# Editing a nanobody against desulfoferrodoxin

A loop cysteine, preceded by an aspartate and a valine, is the most distinctive residue of this site on desulfoferrodoxin from the Terrabacteria group. Elsewhere the site offers short stretches of strand and loops carrying histidines and charged side chains.

Target sequence, possibly a single domain of the protein: MQKLDLFKCDVCGNIIQTIIIGGGELVCCGQPMNRLEIKTKEDAMLEKHVPIFTKTEDGKDEIRVGEVLHPMKEEHHIVFIEAISEDKNNMQLKYLHSDEEPKMIFNKTSEKMIARELCNIHGLWEGEND

Starting nanobody: QVQLQESGGGLVQAGGSLRLSCAASGRTFSRYAMGWFRQAPGKEREFVAAIRWSSAFTKYVDSVKGRFTISRDNSKNTVYLEMNSLKPEDTAVYYCGALRKDSITLTSDEAYAYWGQGTQVTVSS

All structures and binding effects here are computed, and none is measured. Residues are numbered sequentially along each chain, not by an antibody scheme. Each step edits the binding loops (CDRs) of the best design so far and is compared with that design.

## Step 1: Arg52Ser + Thr105Ser

Serine replaces Arg52 in CDR2 and Thr105 in CDR3. Neither has known contacts, because the model cannot reliably place the starting nanobody on the target. The variant underperforms in silico and is discarded. Its position is also uncertain, so no contact explains the result.

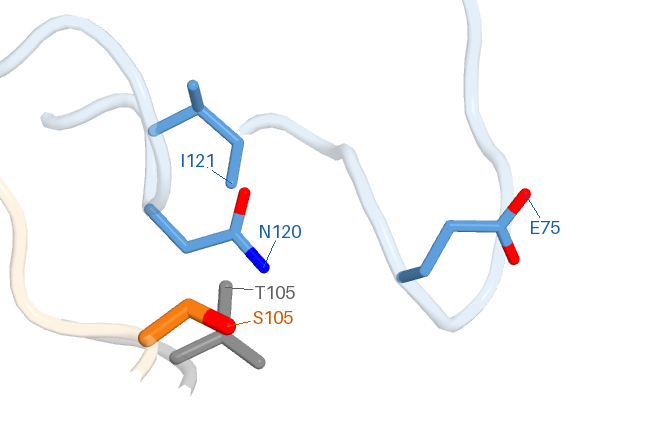
Thr105Ser is shown with target Glu75, Asn120 and Ile121, with the old side chain gray, the new one orange and target residues blue, as in all close-ups. The close-ups each come from a single predicted structure, whose polar contacts are dashed; the text follows the consensus of the predictions, so the two can differ.

## Step 2: Asp102Val + Ala111Ile

Branched hydrophobic side chains replace Asp102 and Ala111 in CDR3, whose partners are likewise unknown. Predicted affinity is lower, and the starting design stays. The pair removes a negative charge and adds bulk, but with the complex still unresolved, neither effect can be blamed.

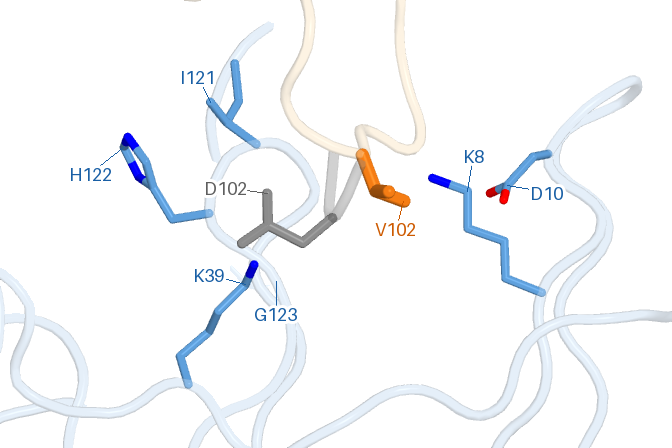
Asp102Val is shown with target Lys8, Asp10, Lys39 and Ile121 to Gly123.

## Step 3: Phe57Trp + Asp102Lys

The ring at CDR2 position 57 grows and the charge at CDR3 position 102 reverses, again with no established contacts to disturb. This pair is expected to hurt and is dropped. No dependable binding arrangement emerges to suggest why.

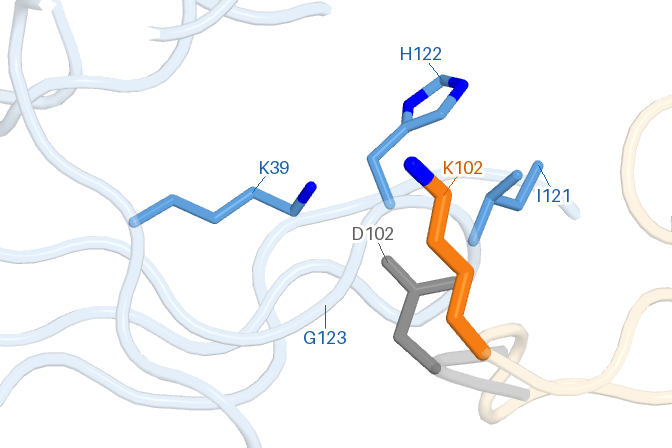
Asp102Lys is shown with target Lys39 and Ile121 to Gly123.

## Step 4: Trp53Tyr

Trp53 in CDR2, which has no assignable partner, becomes tyrosine. By the model, the variant is more likely to bind, and it becomes the best design so far. A defined complex now appears, with Tyr53 resting against target Asp10 and Val11 and hydrogen-bonding to Asp10. The smaller ring may fit this partly acidic, partly hydrophobic loop better than an indole.

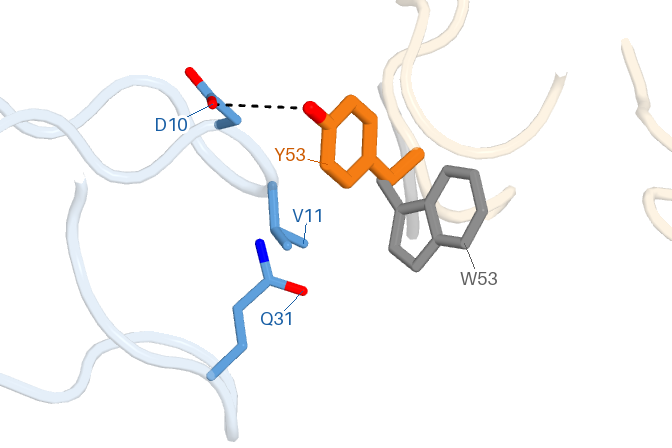
Trp53Tyr is shown with target Asp10, Val11 and Gln31.

## Step 5: Phe57Trp + Thr107Ser

Phe57, which lies against target Val11, Cys12 and Cys29, becomes tryptophan, while Thr107, a CDR3 residue without a persistent contact, becomes serine. Predicted affinity is much lower, so neither edit is kept. The model can no longer place the nanobody reliably. Crowding at position 57 is plausible, although this pair cannot isolate it.

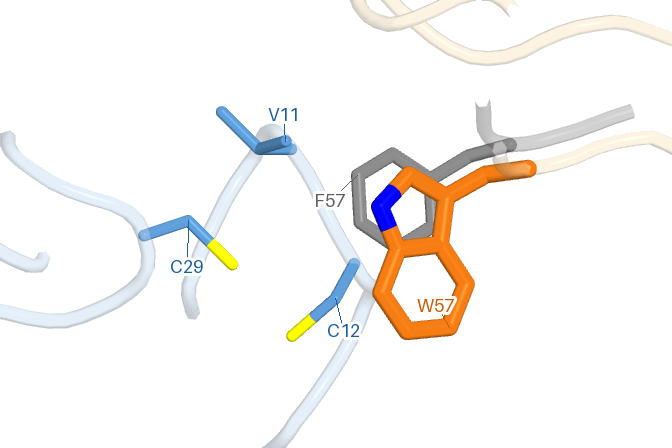
Phe57Trp is shown with target Val11, Cys12 and Cys29.

## Step 6: Phe57Trp

Tryptophan now replaces Phe57 alone, at the same patch of target Val11, Cys12 and Cys29. The variant underperforms badly in silico and is rejected. The defined complex disappears again, so this edit is enough to account for the previous result. With CDR2 as it stands, the larger ring may lack room.

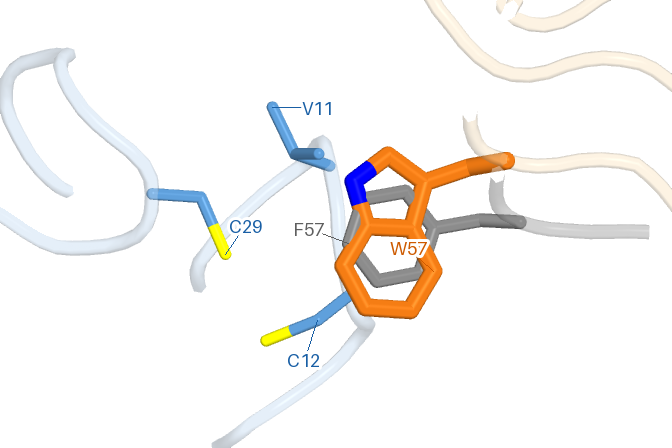
The single edit Phe57Trp is shown with target Val11, Cys12 and Cys29.

## Step 7: Ser54Gly + Thr107Ser

Ser54 in CDR2, which only grazes target Val11, becomes glycine, and the unengaged Thr107 becomes serine. Together they are expected to help, and both are carried forward.

Gly54 forms a main-chain hydrogen bond with the backbone of target Val11. Binder Arg52 gains a hydrogen bond to the target's Cys12 backbone and a contact with Gly13, while binder Ile104 leaves target Lys8 and Ile15. Ser107 stays unengaged. Glycine plausibly lets the backbones approach, though it is not tested alone.

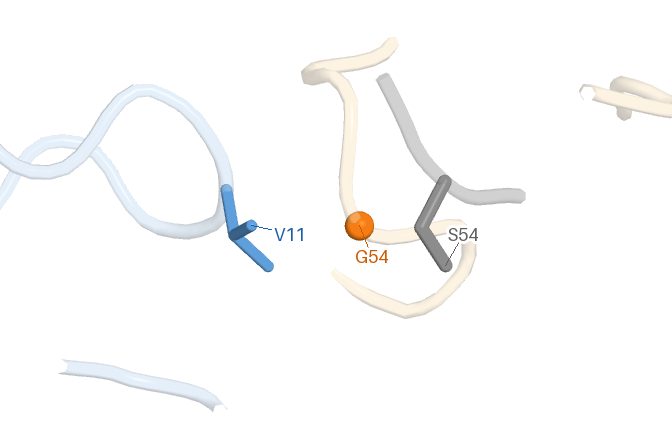
Ser54Gly is shown with target Val11.

## Step 8: Tyr32His + Tyr53Pro

Histidine replaces Tyr32 in CDR1, which has no lasting target contact, and proline replaces Tyr53, which here leans on target Val11. The model rates the variant less likely to bind, and it is set aside.

Pro53 touches target Asp10, and His32 remains unengaged. Binder Gly54 and Phe57 lose hold of target Val11, and binder Thr105 leaves target Ile121. New contacts form from binder Ile104 to target Lys8 and from binder Ser108 to the target's Glu75 backbone. Proline's rigidity may distort CDR2, but the edits are not separated.

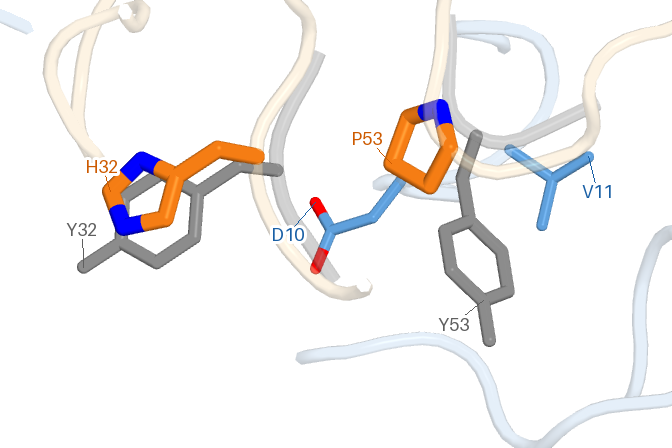
Tyr53Pro and Tyr32His are shown with target Asp10 and Val11.

## Step 9: Ala111Gly

Ala111 in CDR3, which just brushes target Ile121, loses its methyl group. The variant outperforms in silico and becomes the best design so far.

Gly111 is equally peripheral, but the rest of CDR3 adjusts. Binder Arg100 moves away from the like-charged target Lys39 and hydrogen-bonds to the target's Ile121 backbone. The backbone of binder Lys101 bonds to target Lys8, and binder Asp102 meets target Gly123, although binder Thr105 leaves target Ile121. The benefit therefore seems indirect, perhaps through a more flexible loop.

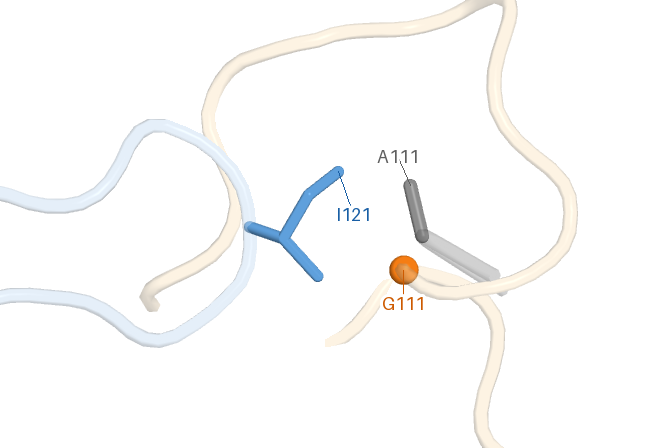
Ala111Gly is shown with target Ile121.

## Step 10: Tyr53Phe + Glu110Lys

Tyr53, which contacts target Val11 and shares a backbone hydrogen bond with target Asp10, loses its hydroxyl. Glu110 in CDR3, hydrogen-bonded to target His76, reverses its charge. The pair is expected to hurt greatly and is not retained.

Phe53 keeps only the Val11 contact, and Lys110 lies against target His76 and Ile121 without the hydrogen bond. Binder Arg31 and Lys101 both release target Asp10, and Lys101 also loses target Lys8. Fresh contacts with target Cys29, Glu75 and Ile121 apparently cannot replace these largely polar links. Either edit could be responsible.

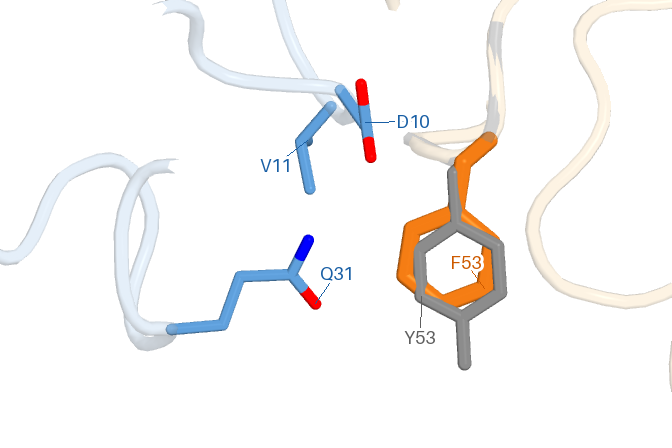
Tyr53Phe is shown with target Asp10, Val11 and Gln31.

## Step 11: Lys101Asn + Asp102Arg

Asparagine replaces binder Lys101, which forms a salt bridge with target Asp10 and bonds through its backbone to target Lys8. Arginine replaces binder Asp102, which pairs with target Lys39 and touches Gly123. Predicted affinity falls sharply, and the variant is discarded. No reliable complex remains, probably because both salt bridges are removed and a positive charge is introduced near Lys39.

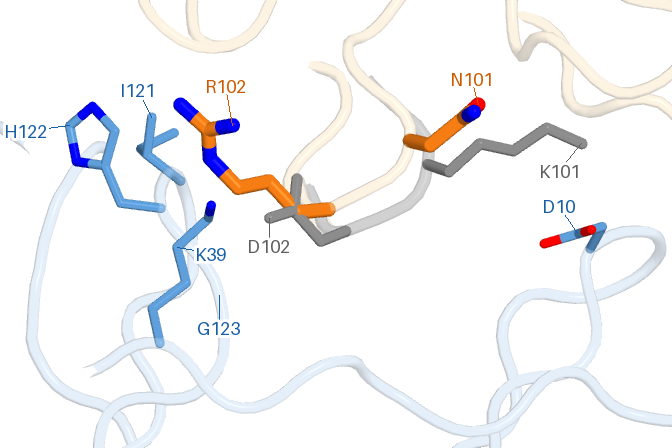
Asp102Arg and Lys101Asn are shown with target Asp10, Lys39 and Ile121 to Gly123.

## Step 12: Ser108Tyr

Ser108 in CDR3, in only glancing contact with target Glu75 and Ile121, becomes tyrosine. This design is less likely to bind, by the model, so serine stays. The ring covers target Glu75, His76 and Ile121, and binder Thr105 regains Ile121, but binder Glu110 loses its hydrogen bond to His76. The added surface seems worth less than the bond it displaces.

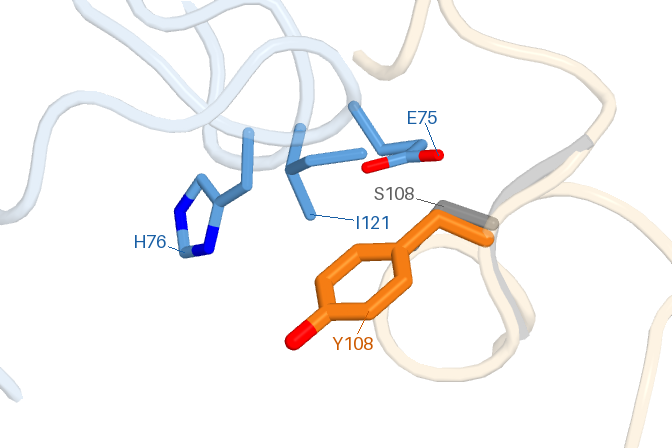
Ser108Tyr is shown with target Glu75, His76 and Ile121.

## Step 13: Ser108Arg + Glu110Asn

The lightly engaged Ser108 becomes arginine, and Glu110, the partner of target His76, becomes asparagine. In silico the pair underperforms by a wide margin and is dropped. The nanobody's placement becomes uncertain. Arginine might have paired with target Glu75, but bulk at 108 and a shorter, neutral residue at 110 could each disrupt the link to His76.

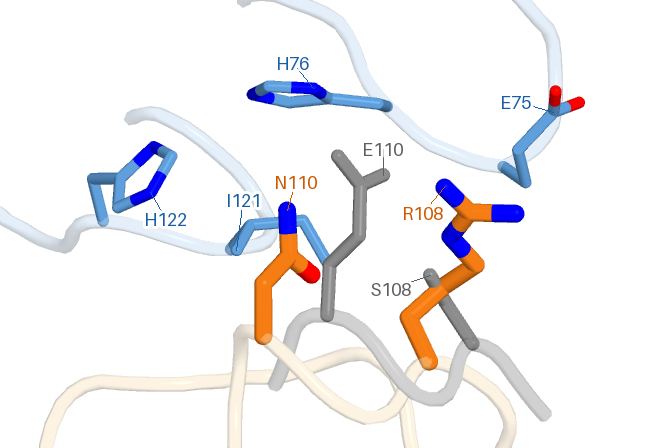
Ser108Arg and Glu110Asn are shown with target Glu75, His76, Ile121 and His122.

## Step 14: Arg31Tyr

Tyrosine replaces Arg31 in CDR1, which rests against target Asp10 and Gln31 and hydrogen-bonds to the glutamine. Predicted affinity is lower, and arginine is retained. Tyr31 reproduces all these contacts, so they do not explain the difference. Losing a positive charge beside the acidic Asp10 is one possible cause.

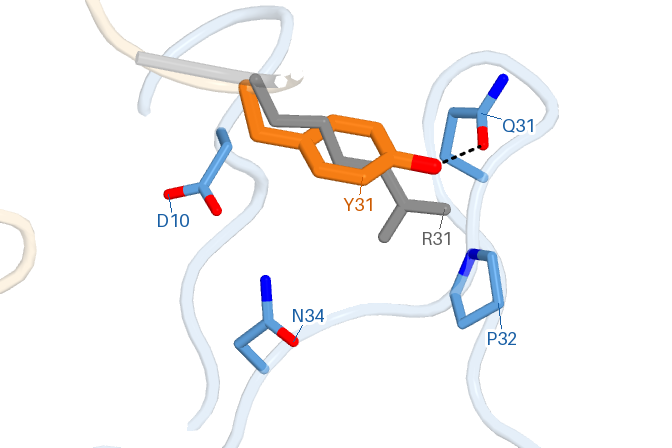
Arg31Tyr is shown with target Asp10, Gln31, Pro32 and Asn34.

## Step 15: Tyr32His + Phe57Trp

Tyr32, still without a lasting contact, becomes histidine, and Phe57, now against target Val11 and Cys12, becomes tryptophan. The combination outperforms in silico, and both edits are carried forward.

Trp57 keeps the same partners, and His32 stays unengaged. Binder Tyr53 gains contact with target Asp10, while hydrogen bonds from binder Arg52 to target Cys12 and from binder Ser103 to target Lys8 disappear. These shifts do not clearly explain the gain. Tryptophan was predicted to hurt earlier, so its effect appears to depend on context. Gly54 may have made room, or His32 may supply the benefit.

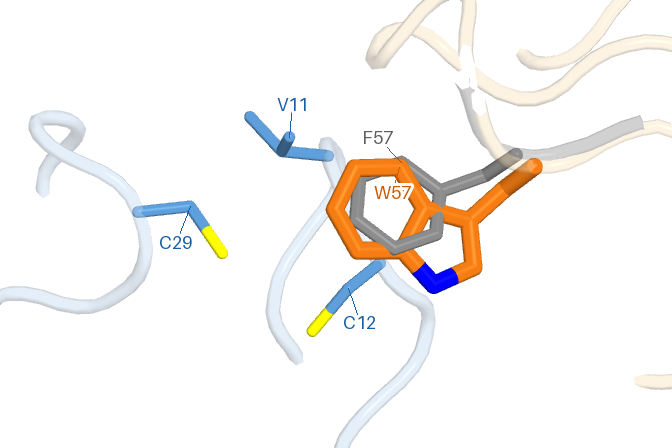
Phe57Trp is shown with target Val11, Cys12 and Cys29.

## Step 16: Ser103Lys + Ile104Leu

Lysine replaces Ser103 in CDR3, which touches target Ile121 and hydrogen-bonds to the backbone of Asn120 and Ile121. Leucine replaces Ile104, which nestles against target Ile15, Leu118 and Asn120 and shares a backbone hydrogen bond with that asparagine. The model finds the variant far less likely to bind, and it is rejected. The complex is no longer well defined. Lysine may be too long for this close fit, and leucine's different branching may also matter.

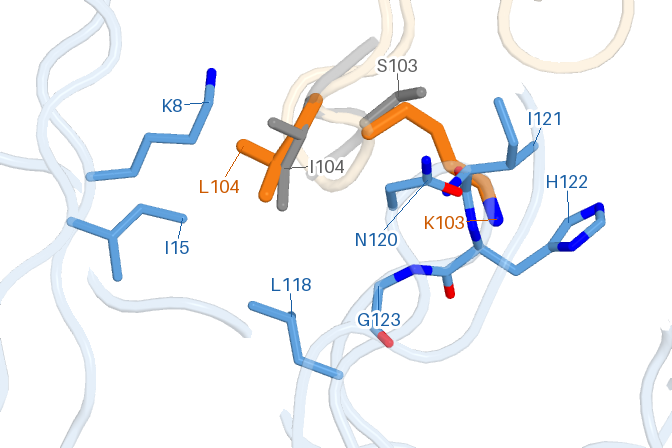
Ile104Leu and Ser103Lys, laid onto the earlier design's pose, are shown with target Lys8, Ile15, Leu118 and Asn120 to Gly123.

## Step 17: Asp102Gly

Glycine replaces binder Asp102, which forms a salt bridge with target Lys39 and lies against Gly123. The edit is expected to hurt severely, so aspartate stays.

Gly102 loses the salt bridge and scarcely reaches Gly123. Binder Lys101 cedes its backbone bond with target Lys8 to binder Ser103, which loses its bond to target Asn120, and binder Tyr53 loses its side-on contact with target Asp10. Aspartate probably both matches the target's charge and steadies CDR3, consistent with the poorer predictions for variants carrying valine, lysine or arginine here.

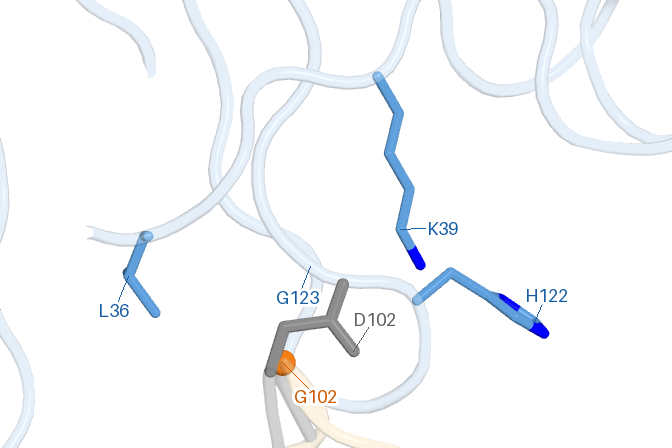
Asp102Gly is shown with target Leu36, Lys39, His122 and Gly123.

## The resulting design

The best design overall comes from step 15 and carries Tyr32His + Trp53Tyr + Ser54Gly + Phe57Trp + Thr107Ser + Ala111Gly. Its predicted affinity is far higher than that of the start, although the modelled interface is only moderately certain.

Final nanobody: QVQLQESGGGLVQAGGSLRLSCAASGRTFSRHAMGWFRQAPGKEREFVAAIRYGSAWTKYVDSVKGRFTISRDNSKNTVYLEMNSLKPEDTAVYYCGALRKDSITLSSDEGYAYWGQGTQVTVSS

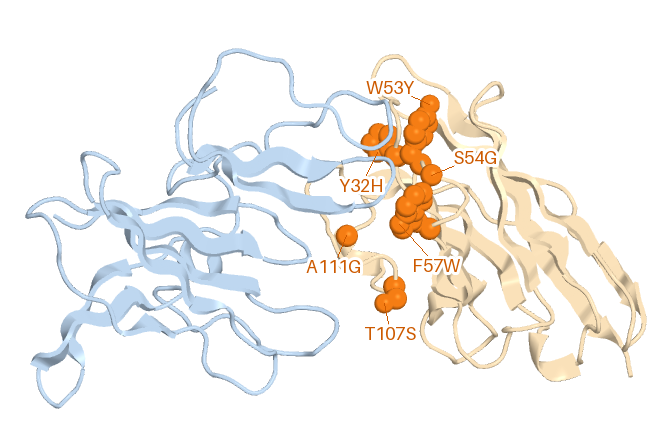
The final complex shows the target in pale blue and the binder in pale orange, with side chains that differ from the start as orange spheres.

## What this target wants from a binder

At the target loop from Asp10 to Gly13, the predictions favor a close-fitting CDR2, with Arg52 lying along the loop, Tyr53 and Gly54 bonding to its backbone, and an aromatic ring at 57 covering Val11 and Cys12. Tryptophan suits that position only in some contexts. Positive side chains at binder positions 31 and 101 complement target Asp10, and both form salt bridges with it in the final model.

In CDR3, the predictions favor aspartate at 102 for target Lys39, a small polar residue at 103, and isoleucine at 104 against target Ile15 and Leu118. Binder Arg100, Ser103, Ile104 and Thr105 hydrogen-bond along target Asn120 and Ile121, while binder Glu110 reaches target His76. Glycine at 111 appears to let this loop settle.

The predictions disfavor removing the charges at binder positions 31 and 102 or adding bulk at 108. Less certainly, since these edits came in pairs, they also disfavor proline or phenylalanine at 53, lysine at 103, and replacing Lys101, Ile104 or Glu110. Overall, they favor matched charges and backbone hydrogen bonds over extra contact area.